# Fitting an antibody to an acidic surface of a DUF4174 protein

The surface this antibody Fv covers is a glutamate-rich patch of loops, bordered by a strand and short helical stretches, on a DUF4174 domain-containing protein from Algoriphagus. Nothing here is measured: the structures and the effects on binding are all computed.

Target: MIRLGIIGLVLVTWILQAEQGMELKDFRWENRVLILRDVQLGEINEDDFKERKLVYVQFLSDTLSATNFEGEIEPESFKEFLDIRPTENWFLIGLDGGLKSKGSKLPKISDIFRIIDAMPMRQSEMRKGKKDGKF

Starting binder: VH: EVQLVESGGGLVQPGGSLRLSCAASGYDFKDSTHHWVRQAPGKGLEWVARVFAKRGRASYNQKFKGRFTLSVDNSKNTAYLQMNSLRAEDTAVYYCARHQLRWWGQGTLVTVSS VL: DIQMTQSPSSLSASVGDRVTITCRSSQSSSRGYYFNAAHWYQQKPGKAPKLLIYTTSILQSGVPSRFSGSGSGTDFTLTISSLQPEDFATYFCSQYFYFTHTFGQGTKVEIK

Co-folded model of the target and the binder:
Amino acid sequence: MIRLGIIGLVLVTWILQAEQGMELKDFRWENRVLILRDVQLGEINEDDFKERKLVYVQFLSDTLSATNFEGEIEPESFKEFLDIRPTENWFLIGLDGGLKSKGSKLPKISDIFRIIDAMPMRQSEMRKGKKDGKF
Amino acid sequence: EVQLVESGGGLVQPGGSLRLSCAASGYDFKDSTHHWVRQAPGKGLEWVARVFAKRGRASYNQKFKGRFTLSVDNSKNTAYLQMNSLRAEDTAVYYCARHQLRWWGQGTLVTVSS
Amino acid sequence: DIQMTQSPSSLSASVGDRVTITCRSSQSSSRGYYFNAAHWYQQKPGKAPKLLIYTTSILQSGVPSRFSGSGSGTDFTLTISSLQPEDFATYFCSQYFYFTHTFGQGTKVEIK
């Protein structure tokens, strides 16, 4: 079924590209998100991130340079988030999509984990994991 | 543990069709990107296609345009490669892989011969 | 249309040797691509490829520290600091640009 003309073909191409990846808002109630601008996380312990449902999305020079997300990222939504926040280089987004913490100098990843582990929803996740014997 | 198991390979005549399957377990299939990569006997690796399972739309190596279709069934944690109009040069071991080709299956052999 | 060129195509080495393999991308414009980095794979006969290094320099879990990667732009290097008997294999590089992957032709490392 053909739904669109020539102008619609160009728009459909852009829509299809956006549908290939996760926008920042798509992580709400899926993952906590650590957004990085011009700072590098380097090697990570994958299990520590997975336990906390934590995805990081790293930009260097306006280019998506690294992530632990196994699917696809739509980078423009993250760039829009960053464009209106020019003074910080890292941002921690909670499961509810809210900005929980931010700063210029990236702290040790253990400090990020400490912030996450203090969240009520994270504490509930840890209690469920202990009862189920998964941790 | 992460497992990727290919199946559906075999002997087929030129012009024929095969559907390969990649059964996956041990990770969140829906939140991963899945790939097919092939290797002709004695040759290097050639990327075929990828799909982000949550979105279901695939991208292909232009070489295979119109002949191969990659799809997923999220309820079965399975990716499929439908191969049509097969040619002798399509003879290869076909691997499935995930997450920027970080994890690989064992491969399944496709032989296209008259 | 990206091409990756590996060098050398084969080499002979002894246990304990330092081995260096290079990979060059033909793509001179990486602006607007998601990832501008190289990945490295090891493949033994009859086996699937195994990831060693991703995103140019990050070691995959379980891979020995004698493997390392470096590079930027279009030029990438895999180094094995002290070759072990289990390291005799074929090595491939790859890149991911704009939802497509491209592999180098491979480098076979053989026992001298």

HC and LC mark the binder's heavy and light chains, each numbered sequentially. Every mutant is compared with the working design, the best so far, which at first is the starting binder.

## The target's loops and neighboring strand

What happens when HC D31E is combined with HC T33S?

Result: Predicted binding is greatly reduced. HC D31 hydrogen-bonds backbone to backbone with target G71, while HC T33 bonds to the target's E70 backbone and to E72. The mutant cannot be placed reliably. A longer acid may aggravate repulsion from nearby target E30, or serine may hold the loop less firmly.

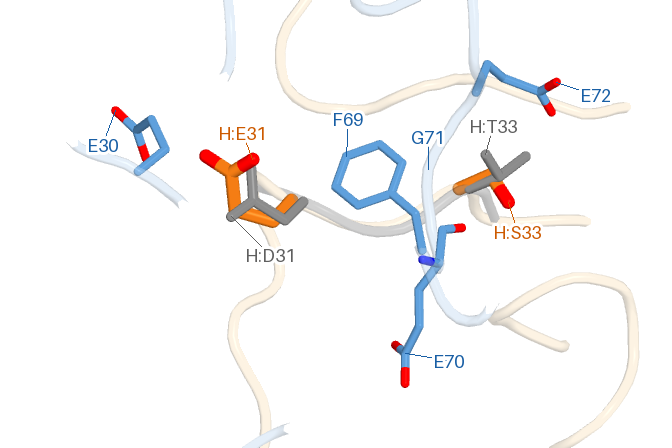
HC D31E and T33S are overlaid on the earlier pose near target E30 and F69–E72, with old side chains gray, new ones orange and target residues blue. Throughout, dashed lines are the polar contacts of just the one model drawn; some don't hold up in repeat predictions, and the text doesn't count them.

How does HC K54L fare, in CDR-H2?

Result: The calculation strongly disfavors it. The lysine only grazes target M22 and E30, yet leucine leaves no dependable pose. Such light contact explains little, though losing a positive charge near E30 may matter.

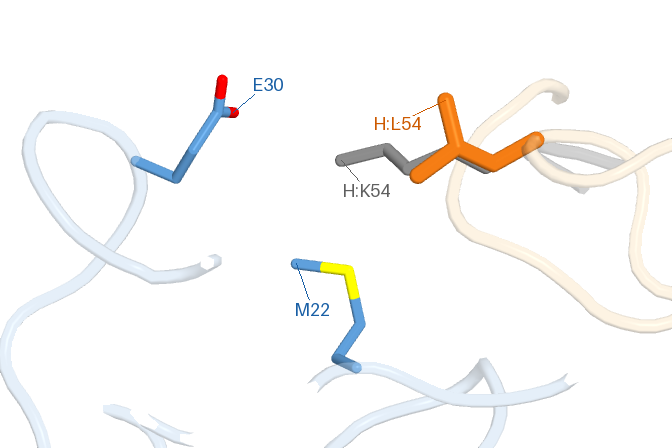
HC K54L is overlaid on the earlier pose beside target M22 and E30.

What about LC F35Y with LC T55E?

Result: Predicted binding is sharply reduced. LC F35 lies along the target strand from L64 to T67, and LC T55 brushes S65. No convincing arrangement emerges for the mutant. Adding a glutamate opposite an acidic target is a plausible cause, but the tyrosine hydroxyl could also contribute.

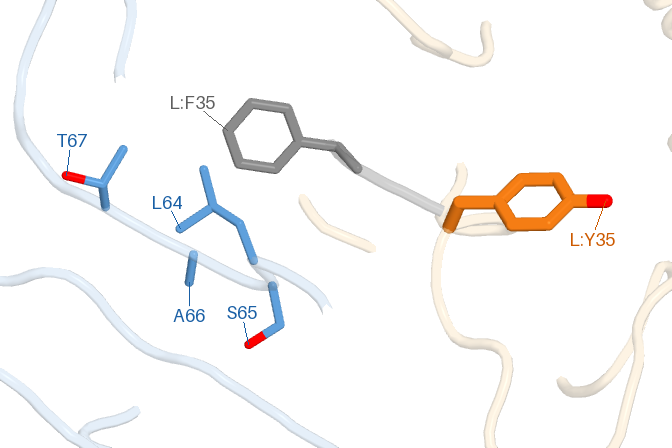
LC F35Y is overlaid on the earlier pose along target L64–T67.

What follows from pairing HC R50H with LC Y33R?

Result: The pair is disfavored by the calculation. HC R50 forms a salt bridge with target E72, whereas LC Y33 just skims T63. The mutant's position is uncertain. Histidine, shorter and mostly neutral, is probably a poor substitute in that bridge.

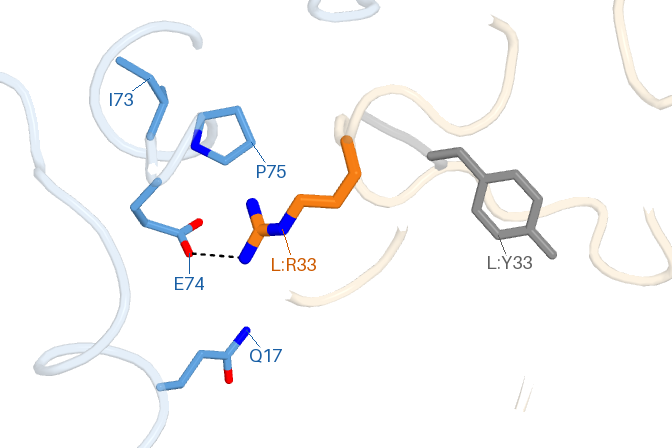
LC Y33R is shown with target Q17 and I73–P75.

## Around target E70

What does HC S32H do in CDR-H1?

Result: Predicted binding is much reduced. The serine hydrogen-bonds to target E70, and with histidine the complex has no trustworthy pose. The ring may be too bulky to reproduce that bond.

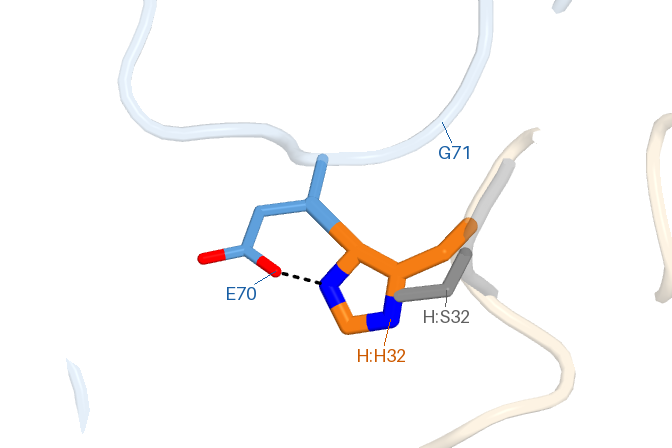
HC S32H is shown beside target E70 and G71.

And HC S32T, together with HC H99Y in CDR-H3?

Result: Predicted binding is greatly improved, and this mutant becomes the working design. Threonine keeps the hydrogen bond to target E70 and also nestles against that residue. Tyrosine preserves histidine's contact with E70 and reaches target N68, bonding to its backbone. Both appear to enclose the glutamate more closely while offering hydroxyl groups, so they share the credit.

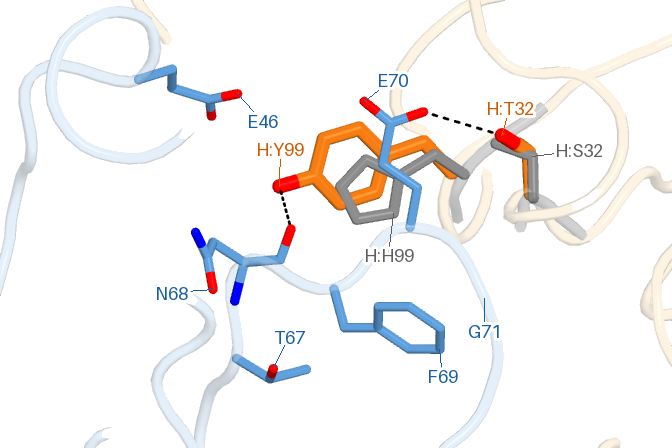
HC S32T and H99Y are shown with target E46 and T67–G71.

## CDR-L1 and CDR-H2

What is the effect of LC S29L plus LC F35P?

Result: Predicted binding is essentially unchanged, and neither substitution is kept. LC position 29 has no lasting target contact either way. LC F35 now only brushes target T63 and L64, and proline rests against T63, suggesting the aromatic ring is dispensable here.

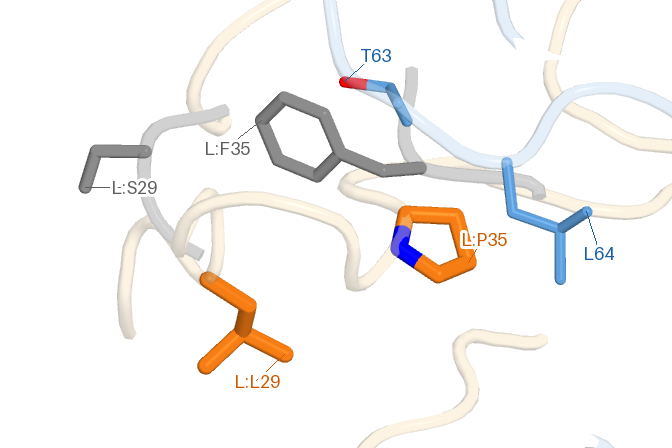
The LC S29L and F35P mutant is shown near target T63 and L64.

How does the complex respond to HC F52D with LC Y33K?

Result: The calculation strongly disfavors this mutant, which has no reliable pose. HC F52 sits among target G21, M22, F69, G71 and E72, while LC Y33 now leans on P75. Aspartate would put a negative charge in a largely nonpolar site beside E72, although the loss of either ring could be costly.

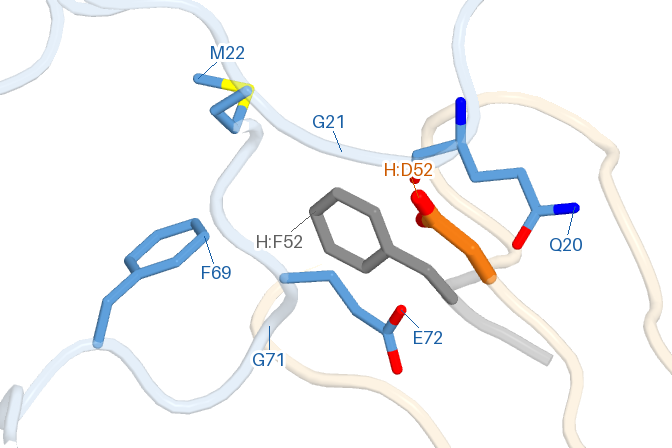
HC F52D is overlaid on the earlier pose among target Q20–M22, F69, G71 and E72.

What if HC R55I accompanies HC R57Y?

Result: Predicted binding is heavily reduced. HC R55 forms a salt bridge with target D26, bonds to the G21 backbone and touches Q20, whereas isoleucine merely contacts G21. Tyrosine retains HC R57's contact with Q20 and adds a hydrogen bond. The lost bridge is the likelier cause, though two positive charges disappear together.

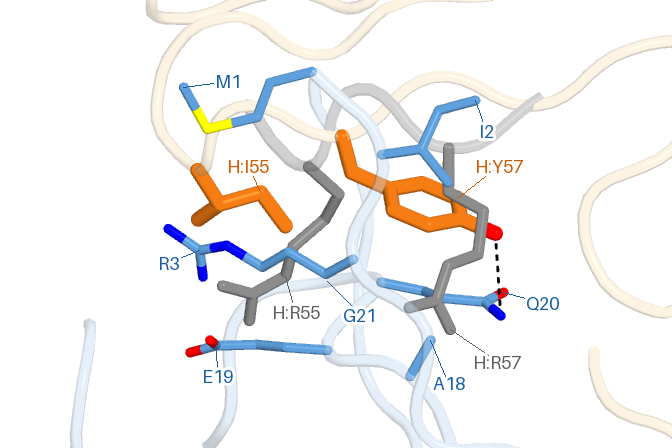
HC R55I and R57Y are shown with target M1–R3 and A18–G21.

What does HC F52H do on its own?

Result: It is strongly disfavored by the calculation. Histidine holds none of phenylalanine's contacts steadily. The binder shifts, and HC D31 and T33 lose their backbone bonds to the target. The site seems to need a nonpolar ring, which would also fit the aspartate result.

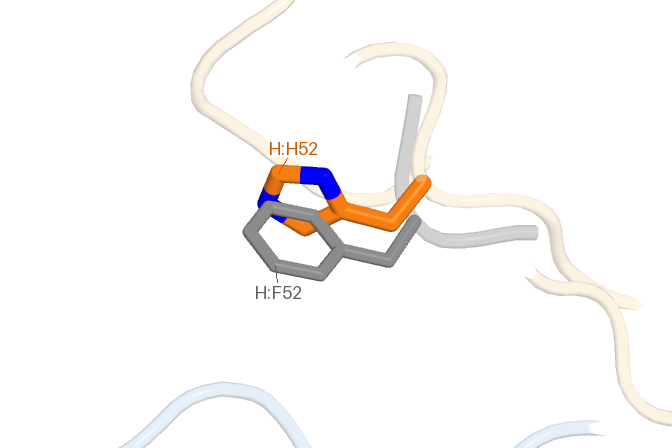
HC F52H is shown with the earlier binder overlaid on the new pose and no target residue near enough to draw.

## Target Q20 and the flanking loops

What comes of HC R57K with LC F99W?

Result: Predicted binding is improved, and both substitutions enter the working design. HC position 57 gives up contact with target Q20 and only grazes L16. In CDR-L3, tryptophan keeps phenylalanine's contacts with target Q20 and E72, reaches Q17 and hydrogen-bonds to E72. Its larger ring and NH group offer the likelier explanation, but it is not tested alone.

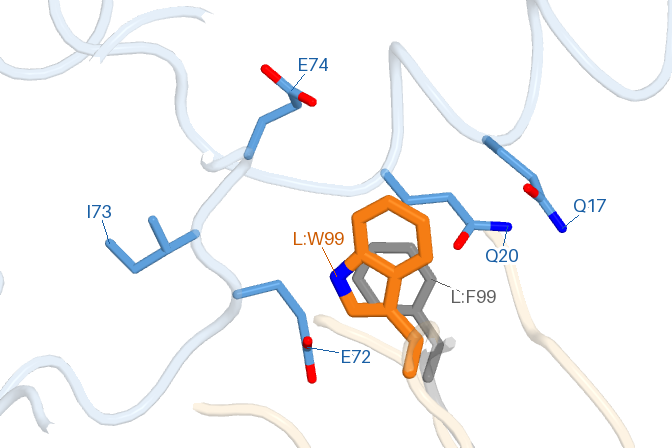
LC F99W is shown with target Q17, Q20 and E72–E74.

How does LC F35S compare?

Result: Predicted binding is about the same, so phenylalanine stays. Serine replaces glancing contacts with hydrogen bonds to the target L64 backbone and contact with S65. Meanwhile, HC Y99 loses a bond to target E46 and HC R102 one to the T67 backbone, which may cancel the gain.

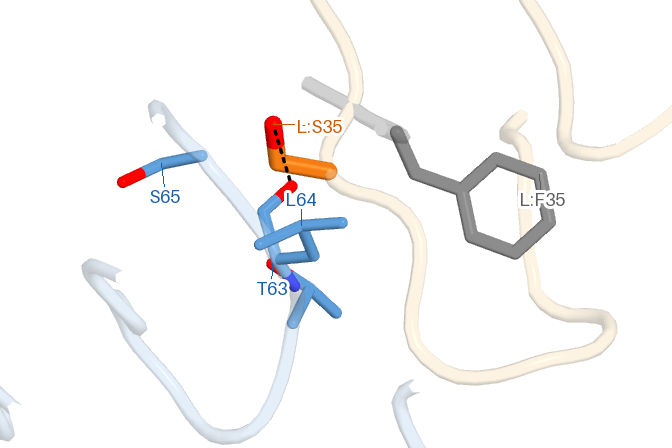
LC F35S is shown beside target T63–S65.

What does HC K57W change?

Result: The calculation favors it, and it joins the working design. Where lysine skimmed target L16, tryptophan lies across Q20, G21 and M22. HC D31 loses contacts, but the broad ring apparently more than compensates.

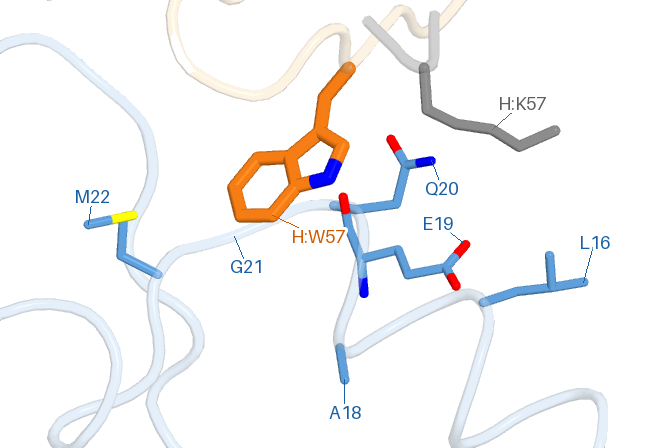
HC K57W is shown with target L16 and A18–M22.

What happens with HC K30S and LC Y33K?

Result: Predicted binding is markedly reduced, and the mutant is dropped. Neither residue at HC position 30 steadily touches the target. LC Y33 by now covers target E74, P75 and E76, while lysine only brushes P75. The ring probably offers more than a charge does here, though losing HC K30 may also count.

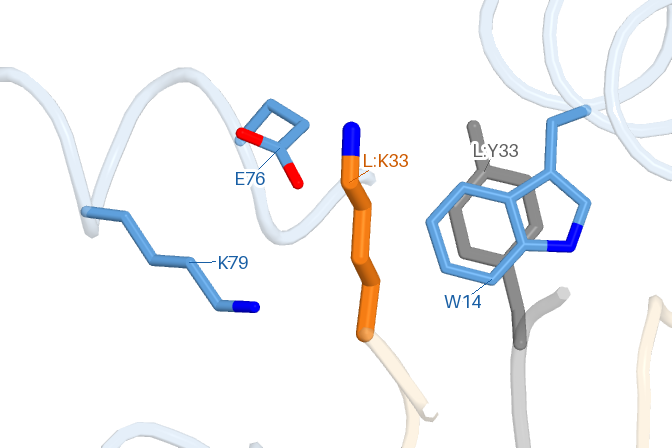
LC Y33K is shown near target W14, E76 and K79, with the earlier binder overlaid on the new pose.

## The whole interface

The best design carries HC S32T, R57W and H99Y, plus LC F99W. Its predicted binding is greatly improved over the start, and its interface is modelled with confidence.

Final binder: VH: EVQLVESGGGLVQPGGSLRLSCAASGYDFKDTTHHWVRQAPGKGLEWVARVFAKRGWASYNQKFKGRFTLSVDNSKNTAYLQMNSLRAEDTAVYYCARYQLRWWGQGTLVTVSS VL: DIQMTQSPSSLSASVGDRVTITCRSSQSSSRGYYFNAAHWYQQKPGKAPKLLIYTTSILQSGVPSRFSGSGSGTDFTLTISSLQPEDFATYFCSQYFYWTHTFGQGTKVEIK

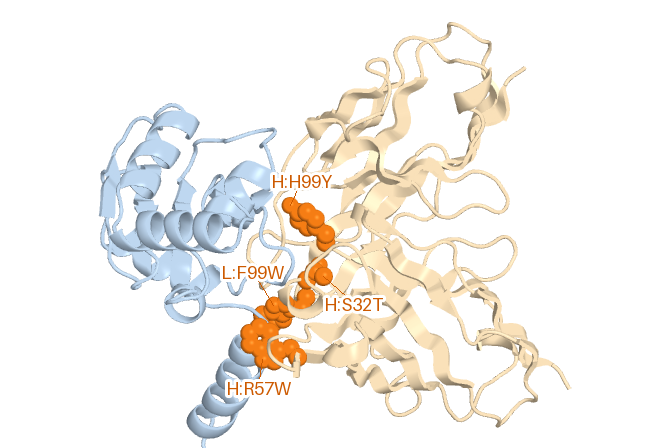
The final complex shows the target in pale blue, the binder in pale orange and the substituted side chains as orange spheres.

The predictions favor holding the target's E70–E72 loop with small hydroxyl side chains at HC 32 and 33, tyrosine at HC 99 and a nonpolar ring at HC 52. Tryptophans at HC 57 and LC 99 suit the Q20 region, and LC Y33 covers P75. Positive side chains meet the target's acids: HC R50 with E72, K54 with E30, R55 with D26, R98 with E70 and R102 with E46. LC 35 tolerates proline or serine without predicted gain.

The calculations argue against histidine at HC 32 or 52 and leucine at HC 54. Less certainly, because the evidence comes from paired substitutions, they also disfavor adding acids, removing the arginine at HC 50 or 55, and trading LC Y33 for a positive residue.